Researcher: The target is Apea-like HEPN domain-containing protein, from Bacteria.
Target sequence: MVLVTRYMGAKNIREMMQKDQYIEVFTHTQLGIEKILWDKIVGIFESEKAMLVRKTIEESRGRTDRSNATTGELIKWAHFLGAIDNYEWSDLIDFNKKRNDIIHGHGQWWHFDKKHREALYKGIRFLEKNDF
Starting antibody Fv, each chain numbered sequentially: VH: QVQLQQSDAELVKPGASVKISCKASGYIFINYRMHWAKQKPEQGLEWIGYINPNSDKTKYNEKFKGKATLTADKSSSTAYMQLNSLTSEDSAVYFCKRWSGNHWGQGTTLTVSS VL: DIQMTQSPASLSVSVGETVTITCRASENILEDLAWYQQKQGKSPQLLVYAATNLADGVPSRFSGSGSGTQYSLKINSLQSEDFGSYYCQHEFSYPYTFGGGTRLEIK

Modelled complex:
């Protein structure tokens, strides 16, 4: 797992969005989302169980593409455990899907459109409403 | 099932204080901001502020700084709003609302009467 | 503070008509806008979040649109249960300001 020692807050990420720095926005937003999801999942359990739960989830993520599948897996775990509701889940799934489009260049070199912009806002909104 | 149960209507005299409660159930209380809003007849809705129950971080509409104080009790999953130095202008229905989705308390009517 | 100018203030229409309610923000709010319906004596109920997304259980005759500073709520083929008050609210920056409201009455 990559340890992130400095996170960019939602305000700064939104400023990047206003300057059309989309790749940076996707990357920083994804890192913030994962931090929030881990905090929410760990907060469900007592200290001793929280470490075991984190380890178990981390080990399951290691079987797949780390940049894409690990975020998607974490979103699924958070939803399954009740750490996020259906609204949050729907928004984060859309964010993750659109991020994957950009990172992998699926079918095209790179294609940023209105739906990608909407998905970025869903991610940023999630950070803002969780005080990130 | 998410529920937000607010305390009963209050009738109070000018100059008093009141503390309105909002008891949450059916979700992880500390994972969501709790917002508060005021609604006077024919004046619409005003956002008062929110509390993040995990960190106790608060944010207030400037109009309500000094008037409203937001707190949360994690052990009882209850958010509170205290209103001080009450006047007739504070007579309204007050709502709590959880961030994300459609989760509102039923409202608490406050009547400030001389 | 970002001002939310909602129009019209009231509207009298017949069942089956199409209604559009507008909300203008004094600044760009980047689609961080919700629409609420409120029946008399009840709590507001979420219709639309993030400008265009319907909340769970909201009929497809409702739709939200807009960007930047201009937003709209459209109700196609109005039903008798749609009367009441409607409010927009932004959550882009503090304070999270509501529009002044639109009272929708059945003619």
């Amino acid at each position: 797992m990559v340890l992130v020692t400095r996170y960019m807050g939602a305000k700064n990420i939104r400023e990047m969005m206003q300057k059309d720095q989309y790749i940076e926005v996707f990357t920083h937003t994804q890192l913030g989302i994962e931090k929030i999801l881990w905090d929410k999942i760990v907060g469900i359990f007592e200290s001793e169980k929280a470490m075991l739960v984190r380890k178990t989830i981390e080990e399951s993520r290691g079987r797949t593409d780390r940049s894409n599948a690990t975020t998607g897996e974490l979103i699924k775990w958070a939803h399954f455990l009740g750490a996020i509701d259906n609204y949050e889940w729907s928004d984060l799934i859309d964010f993750n899907k659109k991020r994957n489009d950009i990172i992998h260049g699926h079918g095209q070199w790179w294609h940023f459109d209105k739906k990608h912009r909407e998905a970025l806002y869903k991610g940023i909104r999630f950070l803002e409403k969780n005080d990130f | 099932q998410v529920q937000l149960q607010q305390s009963d209507a209050e009738l109070v005299k000018p100059g008093a204080s009141v503390k309105i409660s909002c008891k949450a159930s059916g979700y992880i209380f500390i994972n969501y901001r709790m917002h508060w809003a005021k609604q006077k007849p024919e004046q619409g809705l005003e956002w008062i502020g929110y509390i993040n129950p995990n960190s106790d971080k608060t944010k207030y509409n400037e109009k309500f700084k000094g008037k409203a104080t937001l707190t949360a009790d994690k052990s009882s999953s209850t958010a509170y709003m205290q209103l001080n130095s009450l006047t007739s202008e504070d007579s309204a229905v007050y709502f709590c609302k959880r961030w994300s989705g459609n989760h509102w308390g039923q409202g608490t009517t406050l009547t400030v009467s001389s | 503070d970002i001002q939310m100018t909602q129009s019209p203030a009231s509207l009298s229409v017949s069942v089956g008509e199409t209604v559009t309610i507008t909300c203008r923000a004094s600044e760009n709010i980047l689609e961080d806008l919700a629409w609420y319906q409120q029946k008399q004596g009840k709590s507001p109920q979420l219709l639309v979040y993030a400008a265009t997304n319907l909340a769970d259980g909201v009929p497809s005759r409702f739709s939200g649109s807009g960007s930047g500073t201009q937003y709209s709520l459209k109700i196609n083929s109005l039903q008798s249960e749609d009367f009441g008050s409607y409010y927009c609210q932004h959550e882009f920056s503090y304070p999270y300001t509501f529009g002044g409201g639109t009272r929708l009455e059945i003619k």
Every structure and every effect on binding discussed here is computed, not measured. What does heavy-chain p.Ser100Ala, in CDR-H3, do?

Modeller: It is strongly disfavored by the calculation, so the starting sequence remains the working design. Ser100 hydrogen-bonds to the target's Asp85. Alanine is nearly the same size but has no hydroxyl, so that bond cannot form, and the model finds no reliable placement for the new side chain. The lost polarity is the likely reason.

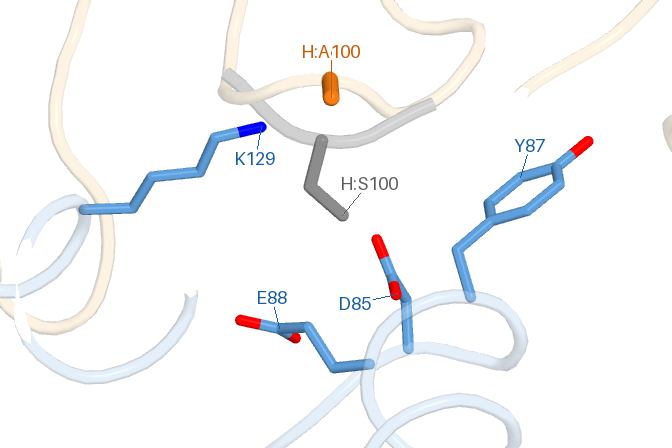
Heavy-chain p.Ser100Ala, old side chain gray and new one orange, with target residues Asp85, Tyr87, Glu88 and Lys129 in blue. Throughout, dashed lines are the polar contacts of just the one model drawn; the discussion ignores those that don't recur across predictions.

Researcher: And light-chain p.Asp56Pro, in CDR-L2?

Modeller: This variant is a poorer predicted binder, and the change is dropped. Asp56 makes a backbone hydrogen bond to the target's Tyr87 and also packs against it. Proline keeps the packing but loses the hydrogen bond. Elsewhere, the light chain's Asp32 gives up its salt bridge with Lys129 while Glu91 gains one, and Leu46 now touches Tyr87. These gains don't appear to compensate. Proline's ring alters the backbone itself, which may be why the bond disappears.

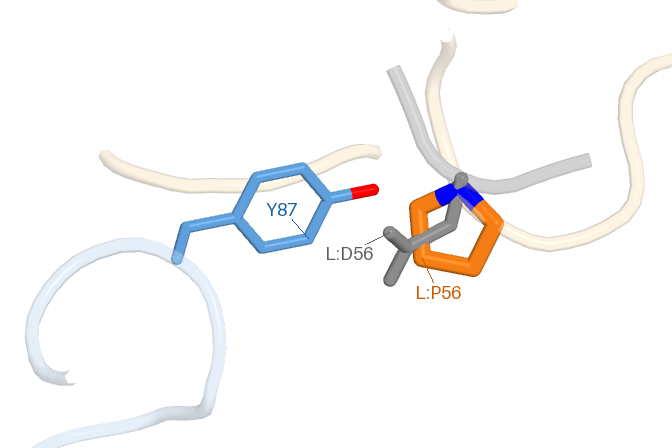
Light-chain p.Asp56Pro beside the target's Tyr87.

Researcher: What about heavy-chain p.Tyr32Gln, in CDR-H1?

Modeller: Predicted binding is much weaker, so Tyr32 stays. Its side chain hydrogen-bonds to the backbone of the target's Asp85 and to Glu88, and it also packs on Glu88. Glutamine is polar but has no aromatic ring, and its modelled position can't be trusted. Polarity alone is probably a poor substitute for a residue that both packs and hydrogen-bonds.

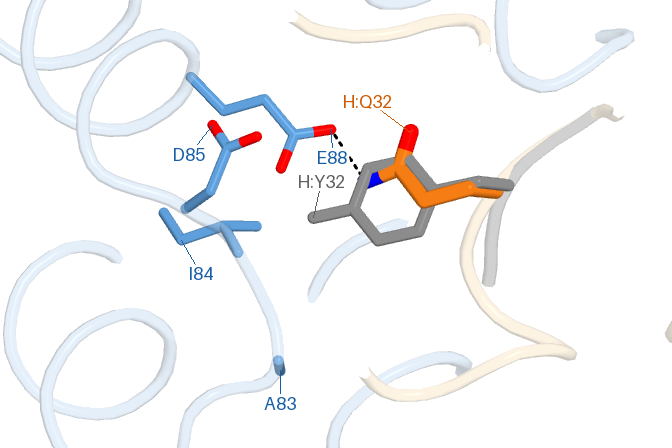
Heavy-chain p.Tyr32Gln with target residues Ala83, Ile84, Asp85 and Glu88.

Researcher: Light-chain p.Ala55Tyr puts a large ring in CDR-L2. How does it fare?

Modeller: It is predicted to destabilize the complex by a large margin, and alanine is kept. Ala55 is a small residue resting against the target's Tyr87. With tyrosine there, the model no longer gives a dependable position for the residue. Size is the likeliest problem: the added bulk may not fit where alanine does.

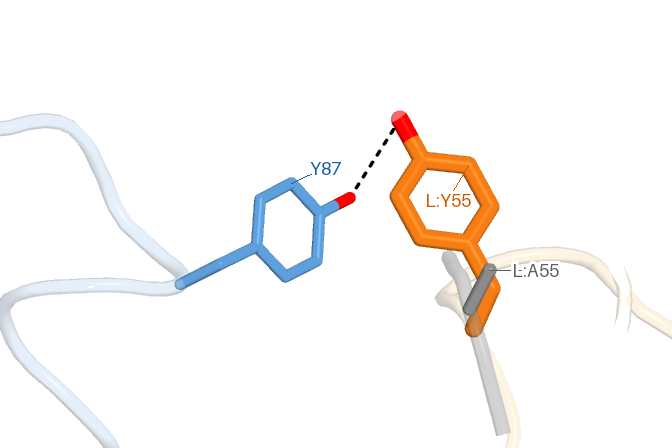
Light-chain p.Ala55Tyr beside the target's Tyr87.

Researcher: Does heavy-chain p.Arg98Lys, in CDR-H3, keep enough of the arginine's character?

Modeller: Not according to the prediction: the variant is disfavored, though less severely than some, and Arg98 remains. The original arginine forms a salt bridge with the target's Asp85, and so does the lysine. The light chain's Asp32 even gains packing on Arg125. The listed contacts therefore don't explain the drop. What they do show is that keeping the positive charge isn't sufficient here.

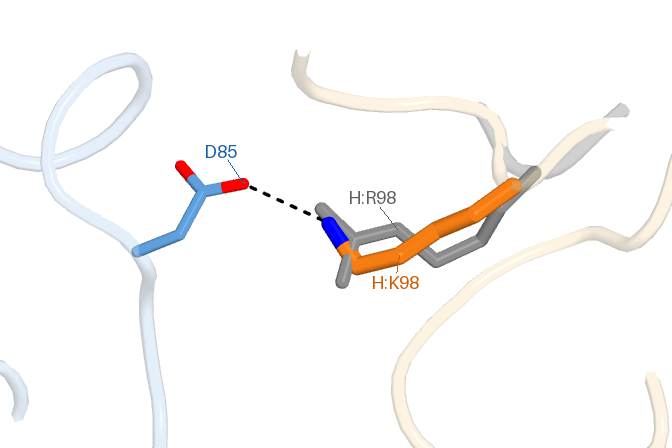
Heavy-chain p.Arg98Lys facing the target's Asp85.

Researcher: Now two changes together: heavy-chain p.Tyr32Gly / light-chain p.Ala55Lys.

Modeller: The pair is strongly disfavored by the calculation, and neither change is carried forward. Glycine removes the whole side chain that reached Asp85 and Glu88 on the target, while lysine puts a long, charged chain where a small alanine met Tyr87. Neither new residue is placed with confidence. Either change could plausibly do harm, but this variant can't divide the blame.

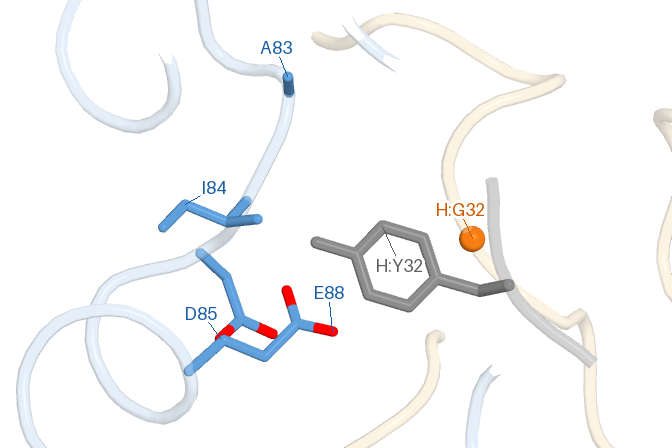
Heavy-chain p.Tyr32Gly, one of the two changes, with target residues Ala83, Ile84, Asp85 and Glu88.

Researcher: Another pair, both on the heavy chain: p.Asn52Asp / p.Arg98Pro, in CDR-H2 and CDR-H3.

Modeller: Predicted binding is far weaker, and the working design is unchanged. Asn52 hydrogen-bonds to the target's Asp131, and Arg98 forms the salt bridge with Asp85. The variant sets a negative aspartate near one acidic target residue and takes a positive charge away from another. Both steps look unfavorable on charge grounds, but their effects can't be separated, and the model gives no firm position for either replacement.

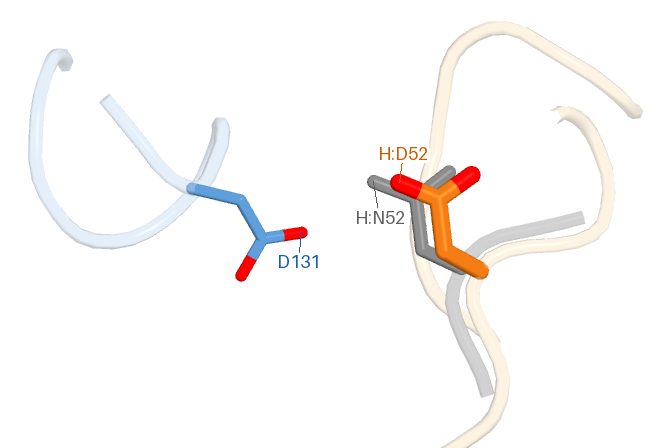
Heavy-chain p.Asn52Asp, one of the two changes, laid onto the earlier design's pose near the target's Asp131.

Researcher: What happens with heavy-chain p.Gly101Met, also in CDR-H3?

Modeller: The variant is a much poorer predicted binder, so Gly101 stays. This glycine makes only marginal contact with the target's Tyr87, so little direct binding is at stake. Methionine is far larger, and its placement is unreliable. The likely inference is that this spot lacks room for a long side chain, even though the glycine itself contributes few contacts.

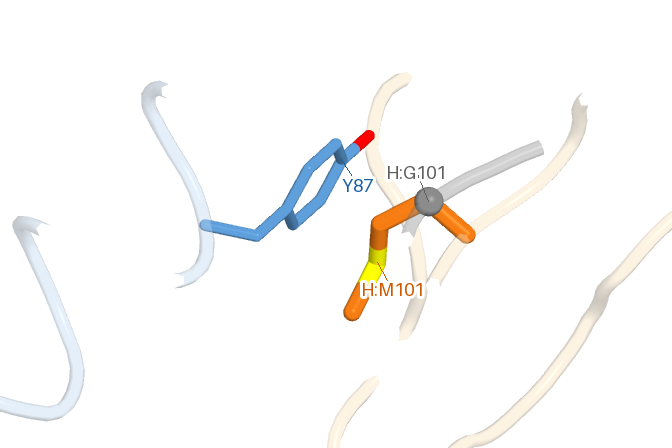
Heavy-chain p.Gly101Met beside the target's Tyr87.

Researcher: And heavy-chain p.Gly101Asn / light-chain p.Asp32Ala, the second change being in CDR-L1?

Modeller: Together they are predicted to destabilize the complex badly, and both are dropped. Gly101 again has only its slight contact with Tyr87 to lose. Asp32 does more: it forms salt bridges with the target's Arg125 and Lys129, despite sitting near the like-charged Glu128. Alanine has no charge with which to hold those basic residues, which may account for part of the loss. The asparagine could matter too, and neither new residue settles into a trustworthy position.

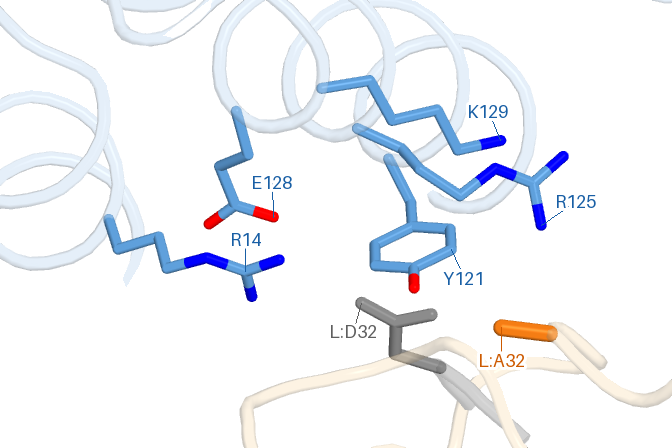
Light-chain p.Asp32Ala, one of the two changes, with target residues Arg14, Tyr121, Arg125, Glu128 and Lys129.

Researcher: Back to CDR-H1: heavy-chain p.Tyr32His keeps an aromatic ring. Is that enough?

Modeller: No, the calculation strongly disfavors it, and tyrosine is retained. Histidine is aromatic and polar, yet the model can't place it confidently against Asp85 and Glu88. Glutamine, which is polar without a ring, fared similarly at this position. The site seems to need tyrosine's combination of a larger ring and a hydroxyl, not either general property by itself.

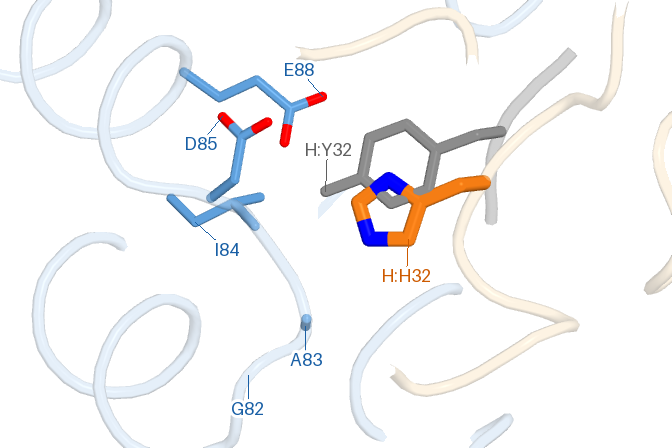
Heavy-chain p.Tyr32His with target residues Gly82, Ala83, Ile84, Asp85 and Glu88.

Researcher: Next door, what does heavy-chain p.Asn31Phe do?

Modeller: It is favored by the calculation and joins the working design. Asn31 makes a backbone hydrogen bond to the target's Lys40, packs on that lysine, and uses its side chain to hydrogen-bond to the backbone of Ala83. Phenylalanine gives up the side-chain bond but keeps the backbone one, and it packs on Ile44 and Ala83 as well as Lys40. A greasy ring probably suits these nonpolar neighbors better than a polar amide does.

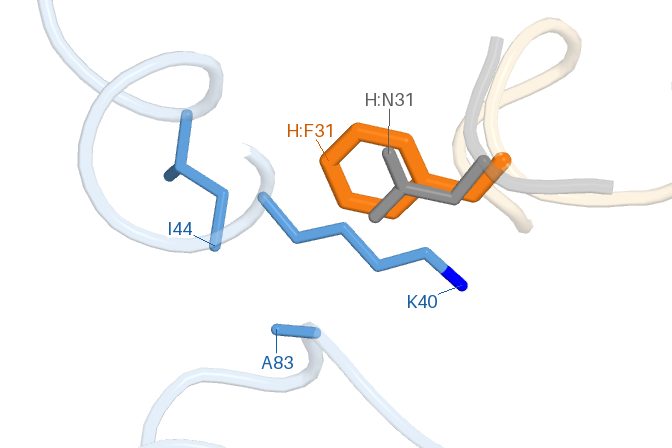
Heavy-chain p.Asn31Phe with target residues Lys40, Ile44 and Ala83.

Researcher: With Phe31 in place, how about heavy-chain p.Trp99Ser, in CDR-H3?

Modeller: The predicted effect is roughly neutral, so the change isn't adopted and Trp99 stays for now. Tryptophan packs on the target's Glu88 and Lys129, whereas serine holds no steady contact. The light chain's Glu91 also loses its backbone hydrogen bond to Lys129. Losing so much contact at so little predicted cost suggests that the large ring was adding little here.

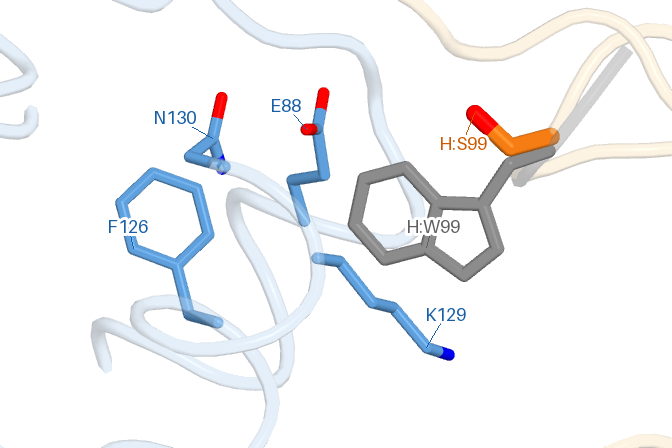
Heavy-chain p.Trp99Ser with target residues Glu88, Phe126, Lys129 and Asn130.

Researcher: Heavy-chain p.Arg33Gln removes a charge from CDR-H1. What follows?

Modeller: Predicted binding is stronger, and Gln33 is carried forward alongside Phe31. Both side chains hydrogen-bond to the backbone of the target's Glu128 and Lys129 and pack on Lys129. The arginine's salt bridge with Asp131 becomes a hydrogen bond. Heavy-chain Tyr50 now packs on Asp131, and light-chain Asp32 gains a hydrogen bond and packing with Tyr121, although Glu91's backbone bond to Lys129 is lost. One plausible reason for the gain is that neutral glutamine avoids placing a positive charge beside Lys129.

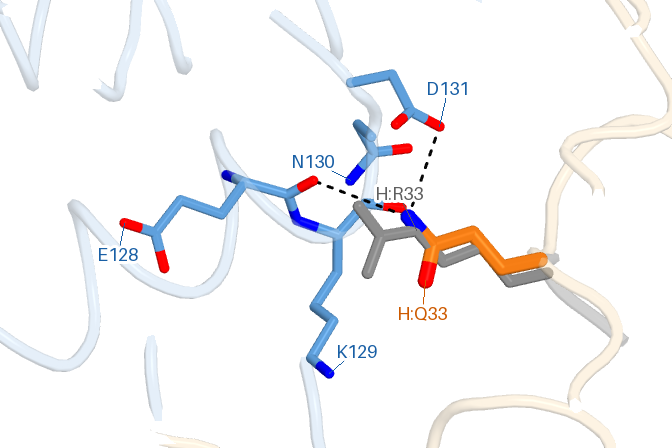
Heavy-chain p.Arg33Gln with target residues Glu128, Lys129, Asn130 and Asp131.

Researcher: And light-chain p.Leu30Asp, in CDR-L1?

Modeller: There is no clear predicted difference, so Leu30 is kept. In the working design, the leucine packs on the target's Arg117. Aspartate instead hydrogen-bonds to Tyr121 and packs on it, but light-chain Asp32 loses those same interactions, and Phe92 loses its backbone hydrogen bond to Arg14. The new contacts seem largely to replace old ones, which fits a neutral result.

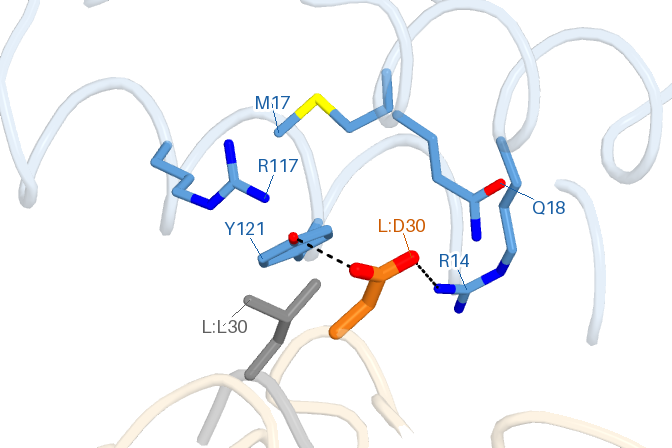
Light-chain p.Leu30Asp with target residues Arg14, Met17, Gln18, Arg117 and Tyr121.

Researcher: Take heavy-chain p.Trp99Ser again, now joined to light-chain p.Glu31Asn in CDR-L1.

Modeller: The pair is a better predicted binder, and both changes enter the working design. Ser99 keeps only a faint contact with the target's Lys129. Glu31 sits near the like-charged Glu118, while asparagine packs on that residue without a charge, so eased repulsion may help. Heavy-chain Ser100 also gains packing on Glu88, and light-chain Tyr49 gains a hydrogen bond and packing with Ser90, while Phe92 stops packing on Arg14. Serine at 99 was neutral earlier, before Gln33 was present, which hints at a role for Asn31 but doesn't isolate it.

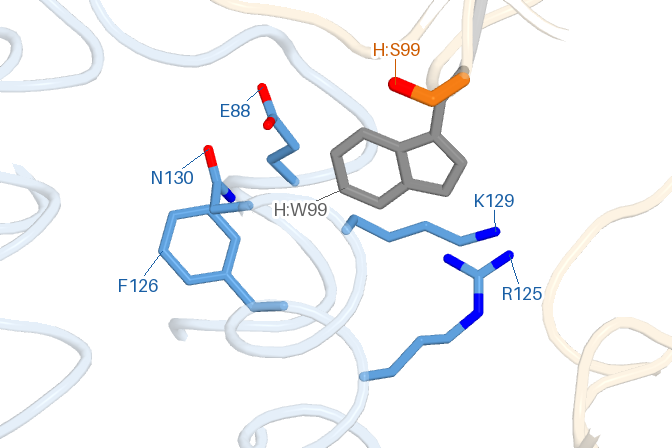
Heavy-chain p.Trp99Ser, one of the two changes, with target residues Glu88, Arg125, Phe126, Lys129 and Asn130.

Researcher: What does light-chain p.Phe92Tyr, in CDR-L3, add?

Modeller: Nothing clear: the prediction is about level, and Phe92 remains. Both residues make a backbone hydrogen bond to the target's Arg14 and pack on Tyr121. The added hydroxyl brings no new listed contact, consistent with the flat outcome.

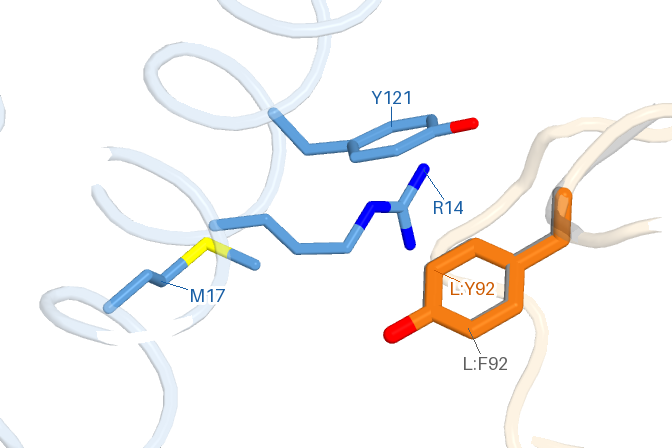
Light-chain p.Phe92Tyr with target residues Arg14, Met17 and Tyr121.

Researcher: Which design comes out on top, then?

Modeller: The one carrying heavy-chain p.Asn31Phe / p.Arg33Gln / p.Trp99Ser and light-chain p.Glu31Asn. It is predicted to bind far better than the starting design.
Final design: VH: QVQLQQSDAELVKPGASVKISCKASGYIFIFYQMHWAKQKPEQGLEWIGYINPNSDKTKYNEKFKGKATLTADKSSSTAYMQLNSLTSEDSAVYFCKRSSGNHWGQGTTLTVSS VL: DIQMTQSPASLSVSVGETVTITCRASENILNDLAWYQQKQGKSPQLLVYAATNLADGVPSRFSGSGSGTQYSLKINSLQSEDFGSYYCQHEFSYPYTFGGGTRLEIK

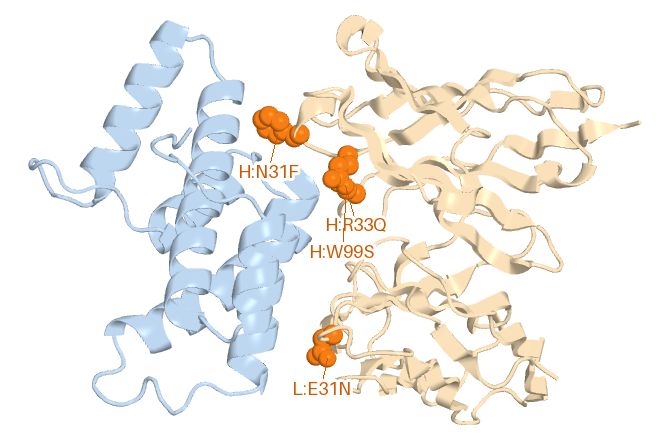
The whole final complex, with the target pale blue, the binder pale orange, and the side chains that differ from the start shown as orange spheres.

Researcher: What does this target want from a binder?

Modeller: The predictions favor matching each patch of the target with its own chemistry. At heavy-chain 31, an aromatic, nonpolar side chain suits Lys40, Ile44 and Ala83. Heavy-chain 32 should stay tyrosine: glutamine and histidine each fail alone, and glycine fails in a pair. At heavy-chain 33, a neutral, polar glutamine serves better than arginine.

Around the target's acidic Asp85 and Asp131, the binder needs hydrogen-bonding or positive side chains. Ser100 and Arg98 do this for Asp85, and lysine is a weaker stand-in for that arginine. Tyr50, Asn52 and Lys57 cover Asp131, where an added negative charge is a doubtful choice, though it was tried only alongside another change.

On the light chain, acidic Asp32 and Glu91 answer the basic Arg125 and Lys129. Removing Asp32's charge looks risky, again on evidence from a pair. Near Glu118, neutral Asn31 appears preferable to glutamate, but its benefit isn't separated from that of heavy-chain Ser99. Position 30 tolerates leucine or aspartate, and position 92 phenylalanine or tyrosine.

Finally, avoid bulk at light-chain Ala55 and heavy-chain Gly101, and avoid proline at light-chain 56, where the backbone bond to Tyr87 is worth keeping. Large contacts aren't always valuable, either: heavy-chain Trp99 can become serine at little predicted cost.